# Substitutions in a minibinder against the Enterocin A immunity protein

The starting design is a 90-residue minibinder that lays its beta strands across a mostly helical face of its target, the Enterocin A immunity protein from Clostridium.

Target sequence: MEKKIINVDEDTIHKIISELKEIQDLTPDDAIKFRINNLLSIIEKLSSKNESDSIEEIIYKKMKESVSRNPELNVKLYMLYRSLSDGRISEEKAKEMYETYVQMYPYDTLIY

Starting design: GKDYLFLFDDNGRISSLGEYDERIFEIAKKIKDNFDEFVEELKENYSDFKELDNLYNVIIEYEGLKLRVVLYKEEEDGYTDYAIWLQVLN

Nonpolar and aromatic binder side chains cover the target's Val67, Pro71, Val75, Tyr78 and Met79, while charged ones pair with its Lys76, Arg82, Asp86 and Arg88. All structures and binding changes here are computed, and none has been confirmed by measurement.

## Around the target's Val67

Binder Leu17 rests against the target's Met63, Val67 and Tyr78. Imagine changing only leucine 17 to phenylalanine: how would affinity compare?

Predicted affinity is roughly unchanged, so the starting design stays. The ring trades target Tyr78 for Lys64, perhaps an even exchange.

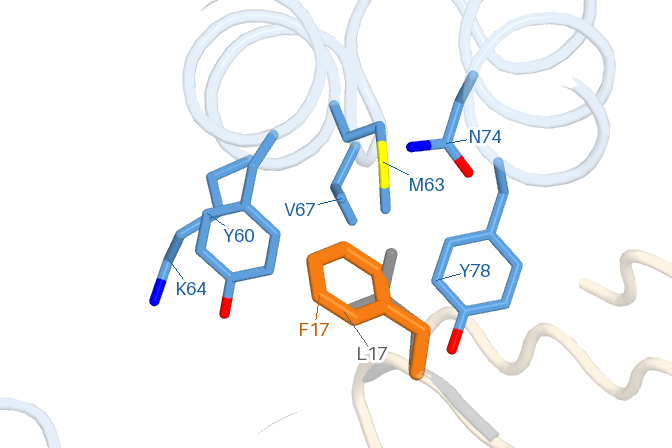
Leucine 17 (gray, old binder overlaid on the new pose) to phenylalanine (orange), with target residues including Met63, Lys64, Val67 and Tyr78 in blue. Dashes in these pictures mark polar contacts in a single prediction; the discussion ignores those that don't recur across predictions.

Binder Trp85 covers target Pro71 and Val75 and hydrogen-bonds to the backbone of Val67. Suppose we change tryptophan 85 to alanine: would the binder be poorer?

No, it is predicted to be about as good. Alanine only grazes Val75, but new hydrogen bonds elsewhere, to target Lys76 and the Ser68 backbone, may compensate.

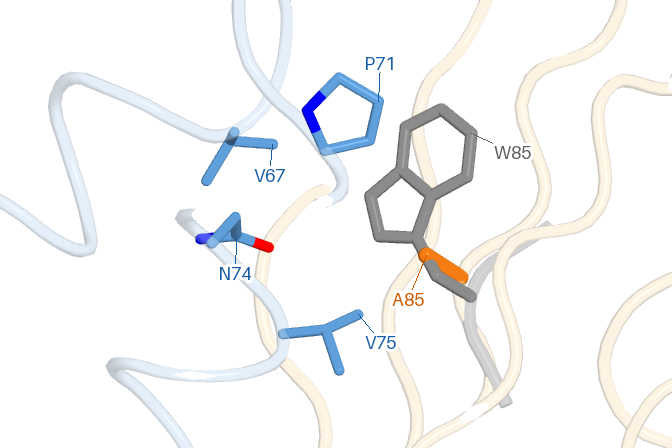
Tryptophan 85 to alanine, with target Val67, Pro71 and Val75.

Back at the target's Met63, Val67 and Tyr78, does changing leucine 17 to tryptophan improve or worsen binding?

Neither, by prediction. Tryptophan reaches target Lys64 and leaves Val67. This position seems to accept several large hydrophobic side chains.

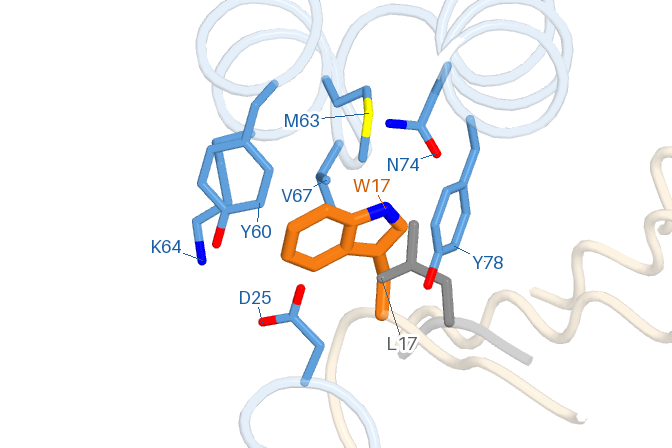
Leucine 17 to tryptophan, with target Met63, Lys64 and Tyr78.

## Along the target's Lys76, Arg82 and Arg88

Binder Asp53, in a loop, forms a salt bridge with target Lys76. What happens on changing aspartate 53 to glutamate?

Predicted binding stays level. The longer side chain gives up the bridge and lies against target Met104, suggesting that the bridge is dispensable.

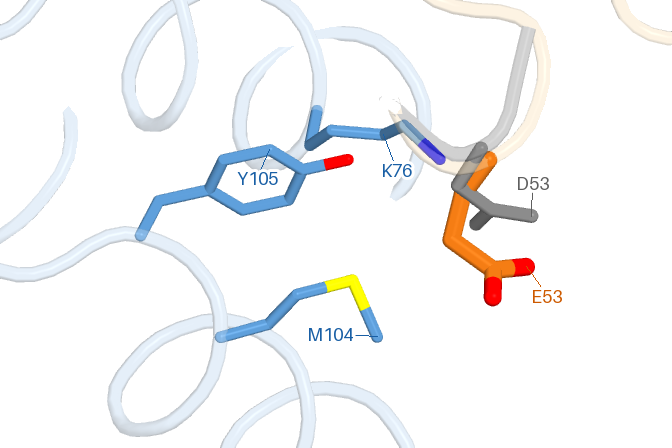
Aspartate 53 to glutamate, with target Lys76, Met104 and Tyr105.

Binder Leu7 touches target Tyr78 and Arg82. How would affinity compare after changing leucine 7 to tyrosine?

Modelled affinity is comparable. The ring adds contact with target Met79, possibly offset by binder Asp9 losing its salt bridge to Arg82.

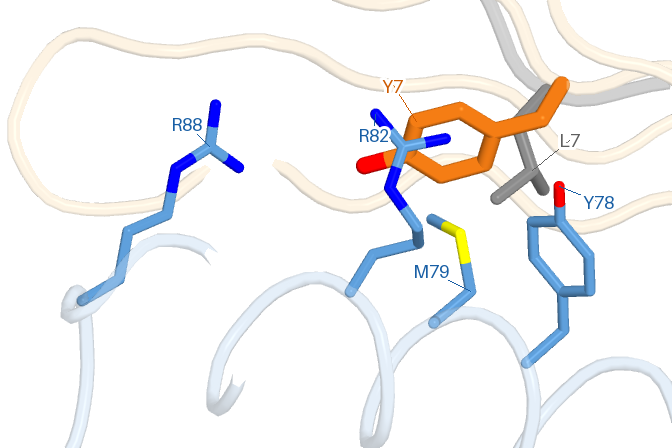
Leucine 7 to tyrosine, with target Tyr78, Met79 and Arg82.

Binder Ser15 hydrogen-bonds to target Arg82. Would changing serine 15 to asparagine make a poorer binder?

No, it is expected to bind about as well. Asparagine only brushes target Tyr78 and Arg82, so the serine's hydrogen bond probably contributes little.

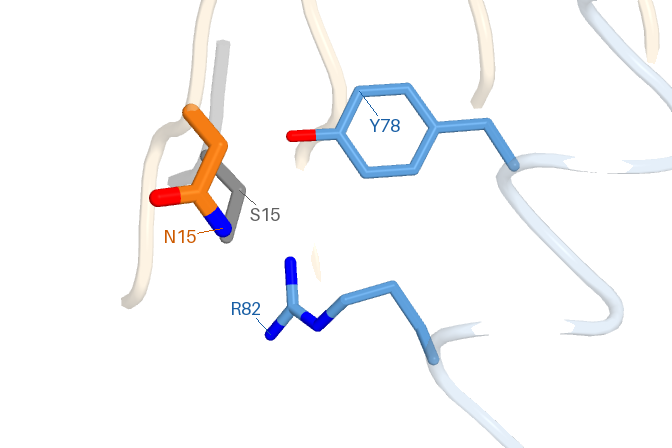
Serine 15 to asparagine, with target Tyr78 and Arg82.

Binder Asp9 pairs with target Arg82. Can you tell whether changing aspartate 9 to glutamate helps or hurts?

The prediction looks neutral. Glutamate bridges to both Arg82 and Arg88 of the target but also nears its negative Asp86, and these effects may cancel.

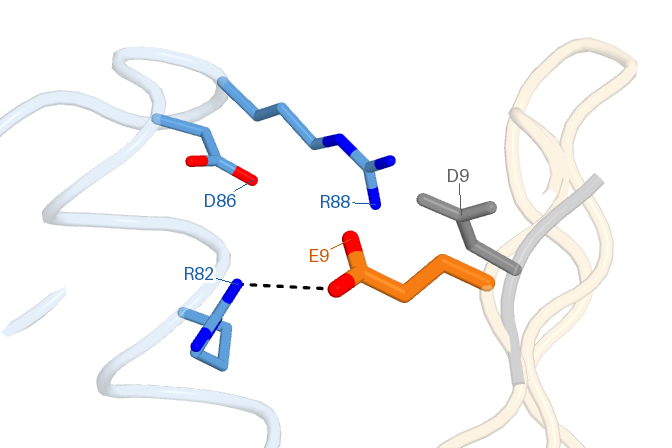
Aspartate 9 to glutamate, with target Arg82, Asp86 and Arg88.

Binder Tyr72 lies across target Val75, Lys76 and Met79. What happens with a substitution of tyrosine 72 to histidine?

Computed binding holds steady. Histidine keeps those partners and hydrogen-bonds to Lys76, so a smaller ring apparently serves as well.

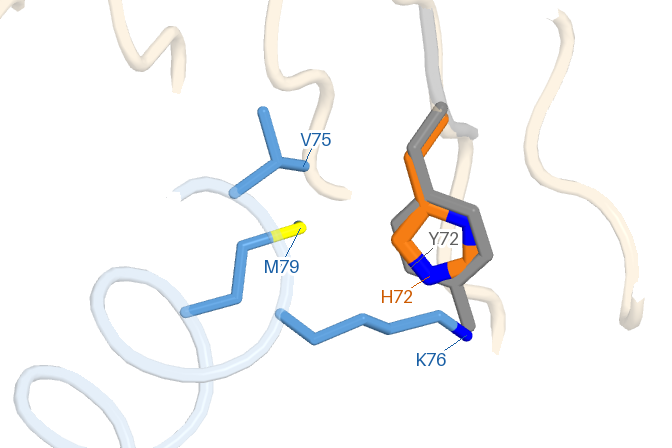
Tyrosine 72 to histidine, with target Val75, Lys76 and Met79.

Binder Tyr79 leans on target Arg88. Imagine changing tyrosine 79 to glutamate: where would affinity stand?

It is predicted to be much the same. A salt bridge to Arg88 replaces the ring's packing, plausibly at similar value.

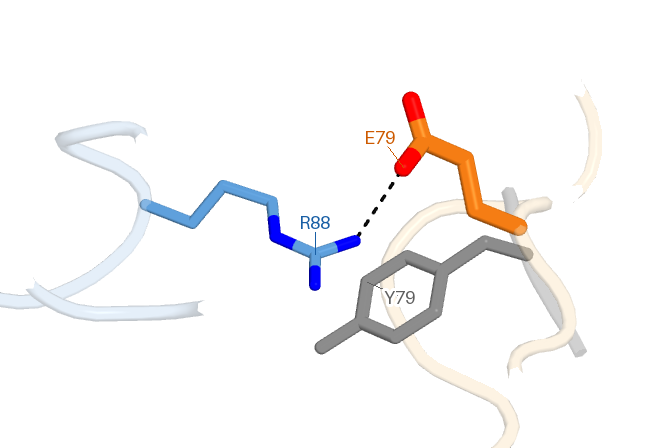
Tyrosine 79 to glutamate, with target Arg88.

Binder Arg13 pairs with target Asp86 but also touches the like-charged Arg82. Suppose we change arginine 13 to tryptophan: would binding suffer?

No, predicted binding is about as before, and the starting design remains the best design so far. Tryptophan makes no lasting target contact, and removing an attraction along with a repulsion may balance out.

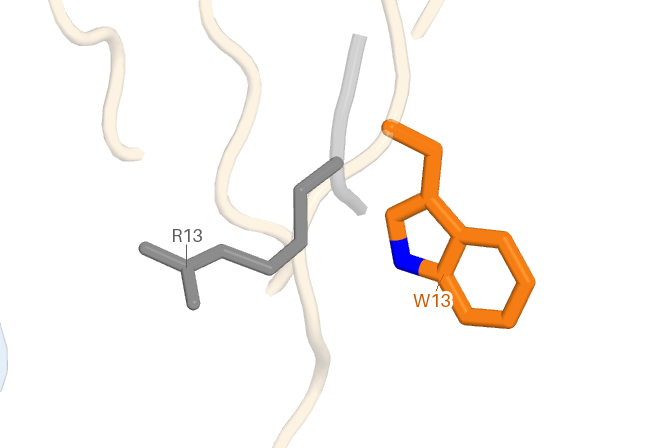
Arginine 13 to tryptophan, with the old binder overlaid on the new pose.

## Around the target's Val75 and Met79

Binder Leu55, on the fourth strand, sits against target Glu72 and Lys76. Does changing leucine 55 to valine improve or worsen binding?

It greatly improves predicted binding, and Val55 is carried forward in the best design so far. Valine keeps both partners and adds target Val75 and Tyr105. Nearby, binder Leu52 gains contact with target Met104 and a backbone hydrogen bond to Tyr105, while binder Asp53 gains a backbone hydrogen bond to target Lys76. Valine is shorter and well suited to strands, which may let this part of the binder settle closer.

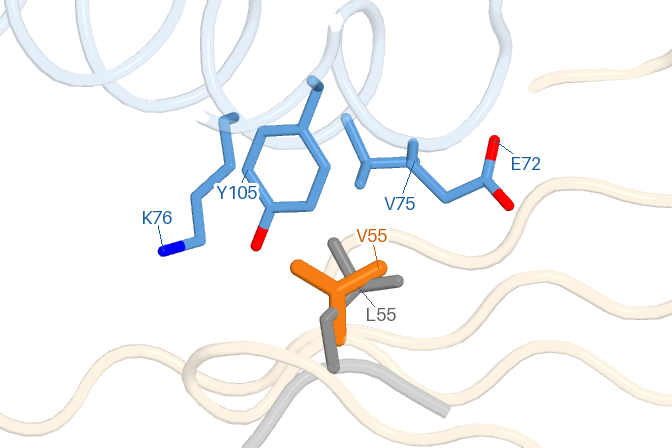
Leucine 55 to valine, with target Glu72, Val75, Lys76 and Tyr105.

In this design, binder Tyr72 still spans target Val75, Lys76 and Met79. What happens on changing tyrosine 72 to alanine?

Predicted binding deteriorates, so tyrosine stays. Alanine reaches only Val75, probably leaving bare a surface that either tyrosine or histidine can cover.

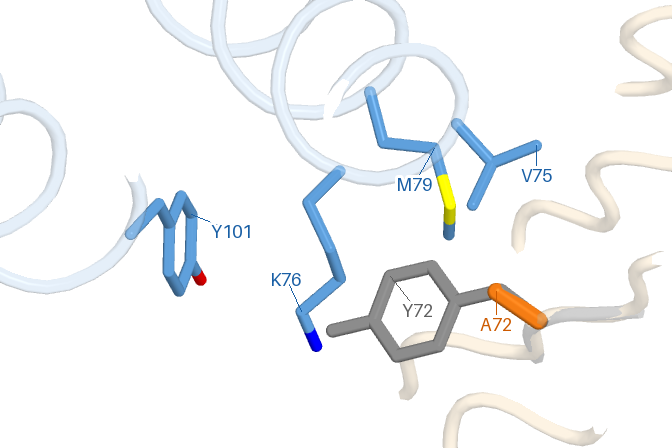
Tyrosine 72 to alanine, with target Val75, Lys76 and Met79.

Binder Asp81 touches target Met79 and forms a salt bridge with Arg88. Imagine changing aspartate 81 to valine: how would affinity compare?

Computed affinity is lower than for the best design so far. Valine keeps the Met79 contact but cannot pair with Arg88, and binder Leu7 and Ser15 let go of target Arg82. The lost charge is a likely cause.

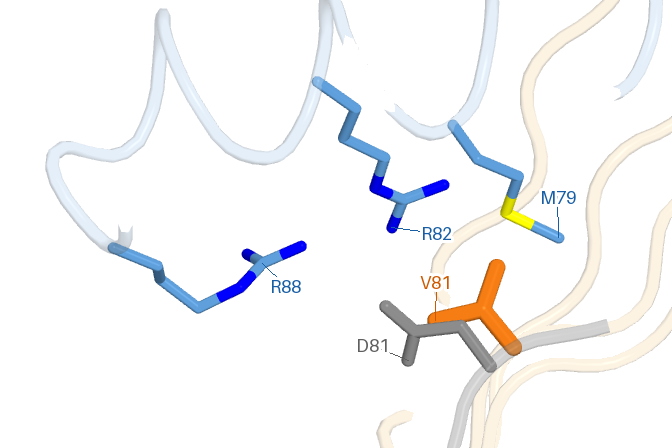
Aspartate 81 to valine, with target Met79, Arg82 and Arg88.

Binder Trp85 now rests on target Pro71 and still bonds to the Val67 backbone. Would changing tryptophan 85 to methionine make a poorer binder?

Yes, it is predicted to be poorer. Methionine touches target Pro71, Asn74 and Val75 without the hydrogen bond. Yet alanine also lacks that bond and is tolerated in the starting design, so the contacts do not fully explain this result.

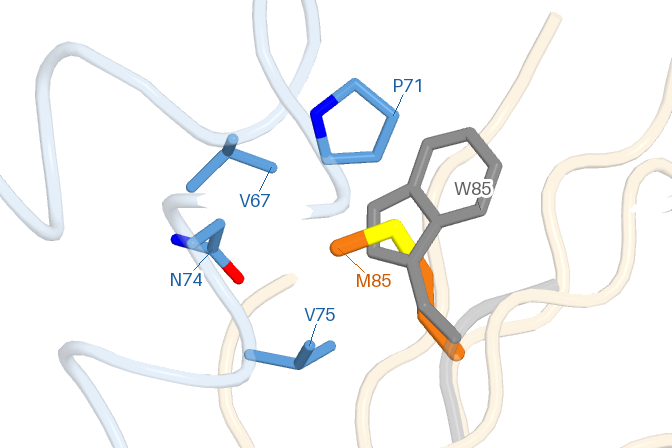
Tryptophan 85 to methionine, with target Val67, Pro71, Asn74 and Val75.

Binder Ala83, on the sixth strand, touches target Val75. Can you tell whether changing alanine 83 to lysine helps or hurts?

It worsens predicted binding by a large margin. No reliable bound arrangement emerges, so there are no new contacts to read. A long, charged side chain probably cannot fit against this nonpolar patch.

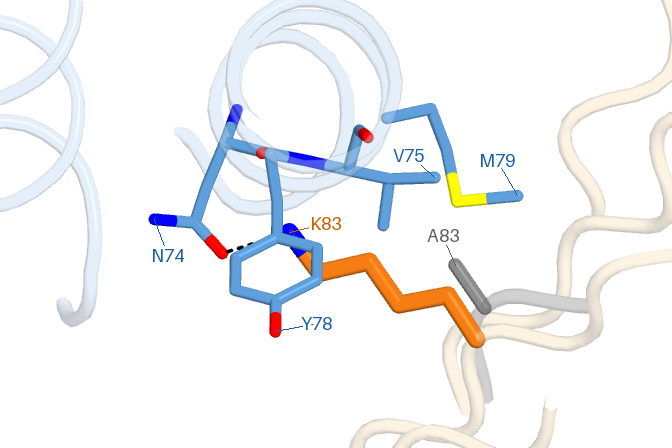
Alanine 83 to lysine, with target Asn74, Val75, Tyr78 and Met79.

## Beside the target's Tyr78

Binder Ser15 still hydrogen-bonds to target Arg82 in the best design so far. What happens on changing serine 15 to aspartate?

Binding is expected to stay level, and serine is kept. Aspartate forms a salt bridge with Arg82, but as with asparagine, the exact polar contact here seems to matter little.

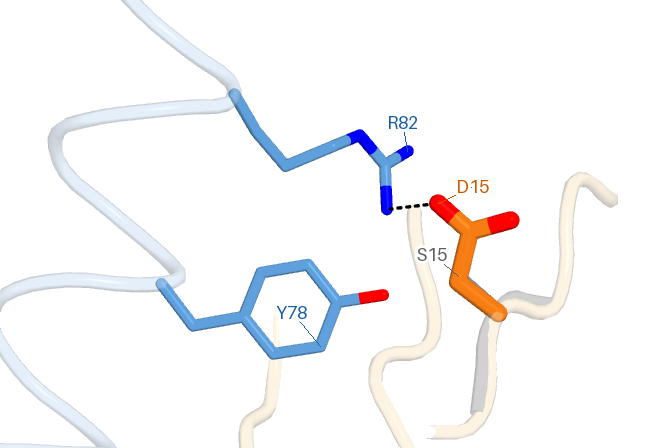
Serine 15 to aspartate, with target Tyr78 and Arg82.

Binder Leu5, on the first strand, lies against target Tyr78. Imagine changing leucine 5 to valine: how would affinity compare?

Predicted affinity is higher, and Val5 joins Val55 in the best design so far. Valine still touches Tyr78, and binder Ser15 gains a hydrogen bond to that tyrosine, although contacts with target Ser68 and Lys64 are lost elsewhere. The more compact side chain may let the strands fit better around Tyr78.

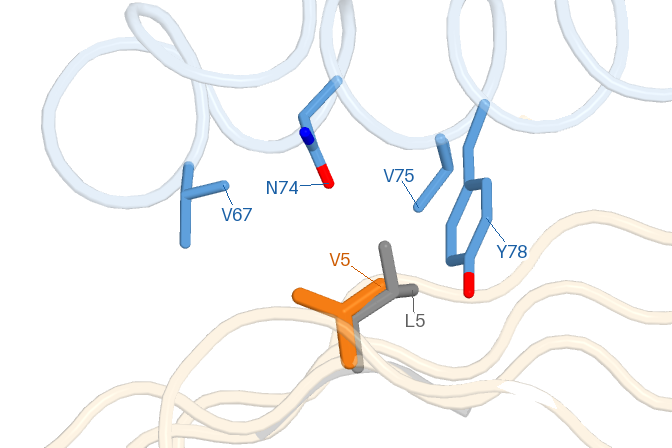
Leucine 5 to valine, with target Val67, Asn74, Val75 and Tyr78.

## The binder's fifth strand

Binder Glu76 has no persistent contact with the target. Suppose we change glutamate 76 to isoleucine: would the binder be poorer?

No, it is modelled as about equally good, and glutamate stays. Isoleucine does not engage the target either, which likely explains the result.

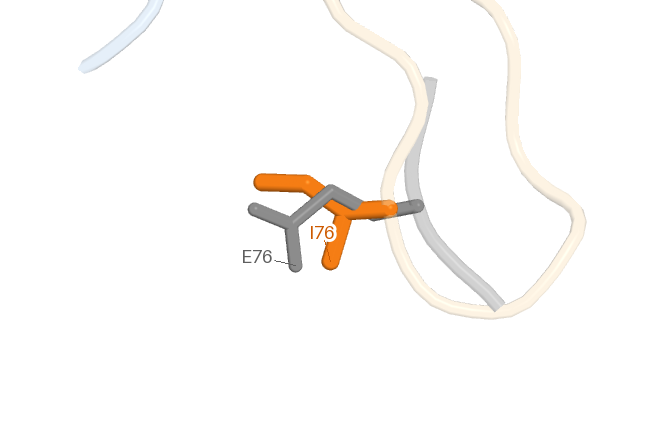
Glutamate 76 to isoleucine, with no target residue near enough to show.

Binder Tyr72 continues to cover target Val75, Lys76 and Met79. Does changing tyrosine 72 to arginine improve or worsen binding?

It worsens predicted binding. Arginine reaches the same residues but puts a positive charge beside Lys76. Binder Asp53 loses its backbone hydrogen bond to that lysine, and binder Leu52 and Val55 lose contact with target Met104 and Tyr105, respectively. Repulsion may be loosening the whole corner.

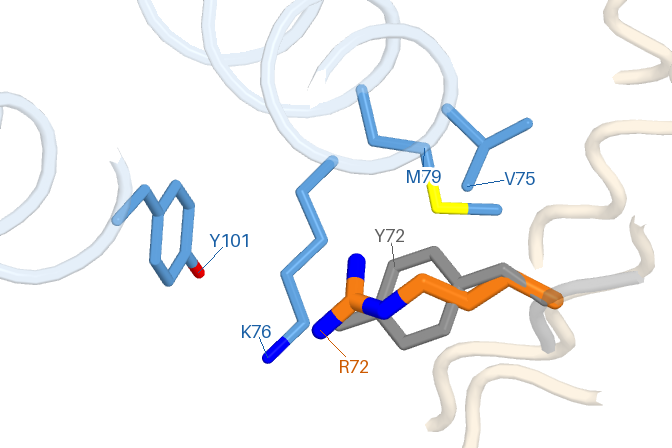
Tyrosine 72 to arginine, with target Val75, Lys76 and Met79.

## The interface as a whole

The best design overall carries leucine 55 to valine and leucine 5 to valine. It is predicted to bind far better than the start, with a confidently modelled interface.

Final design: GKDYVFLFDDNGRISSLGEYDERIFEIAKKIKDNFDEFVEELKENYSDFKELDNVYNVIIEYEGLKLRVVLYKEEEDGYTDYAIWLQVLN

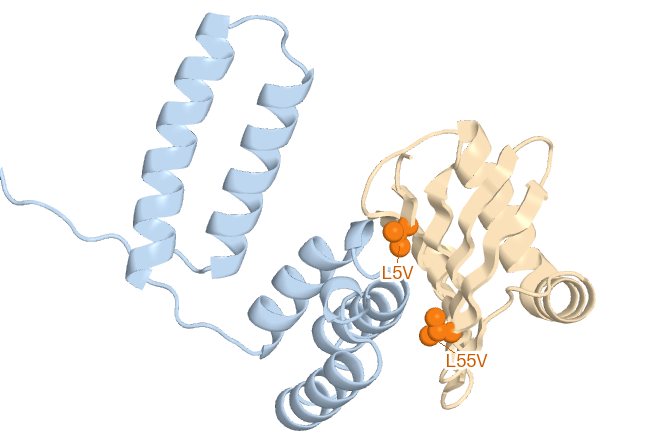
The final complex, with the target pale blue, the binder pale orange and the side chains that differ from the start as orange spheres.

The predictions favor compact nonpolar side chains facing the target's Val75 and Tyr78: valine over leucine at binder positions 55 and 5, and alanine over lysine at 83. They also favor a ring at binder position 72 to cover target Val75, Lys76 and Met79, and aspartate at 81 to pair with target Arg88. At binder position 85, tryptophan fares better than methionine, though alanine is tolerated in the starting design.

Binder positions 7, 9, 13, 15, 17, 53, 76 and 79 accept the substitutions tried, and added bulk or new salt bridges among them bring no predicted gain. The changes to avoid, by these predictions, are a long charged side chain at binder position 83, a tiny or positively charged one at 72, and loss of the acid at 81.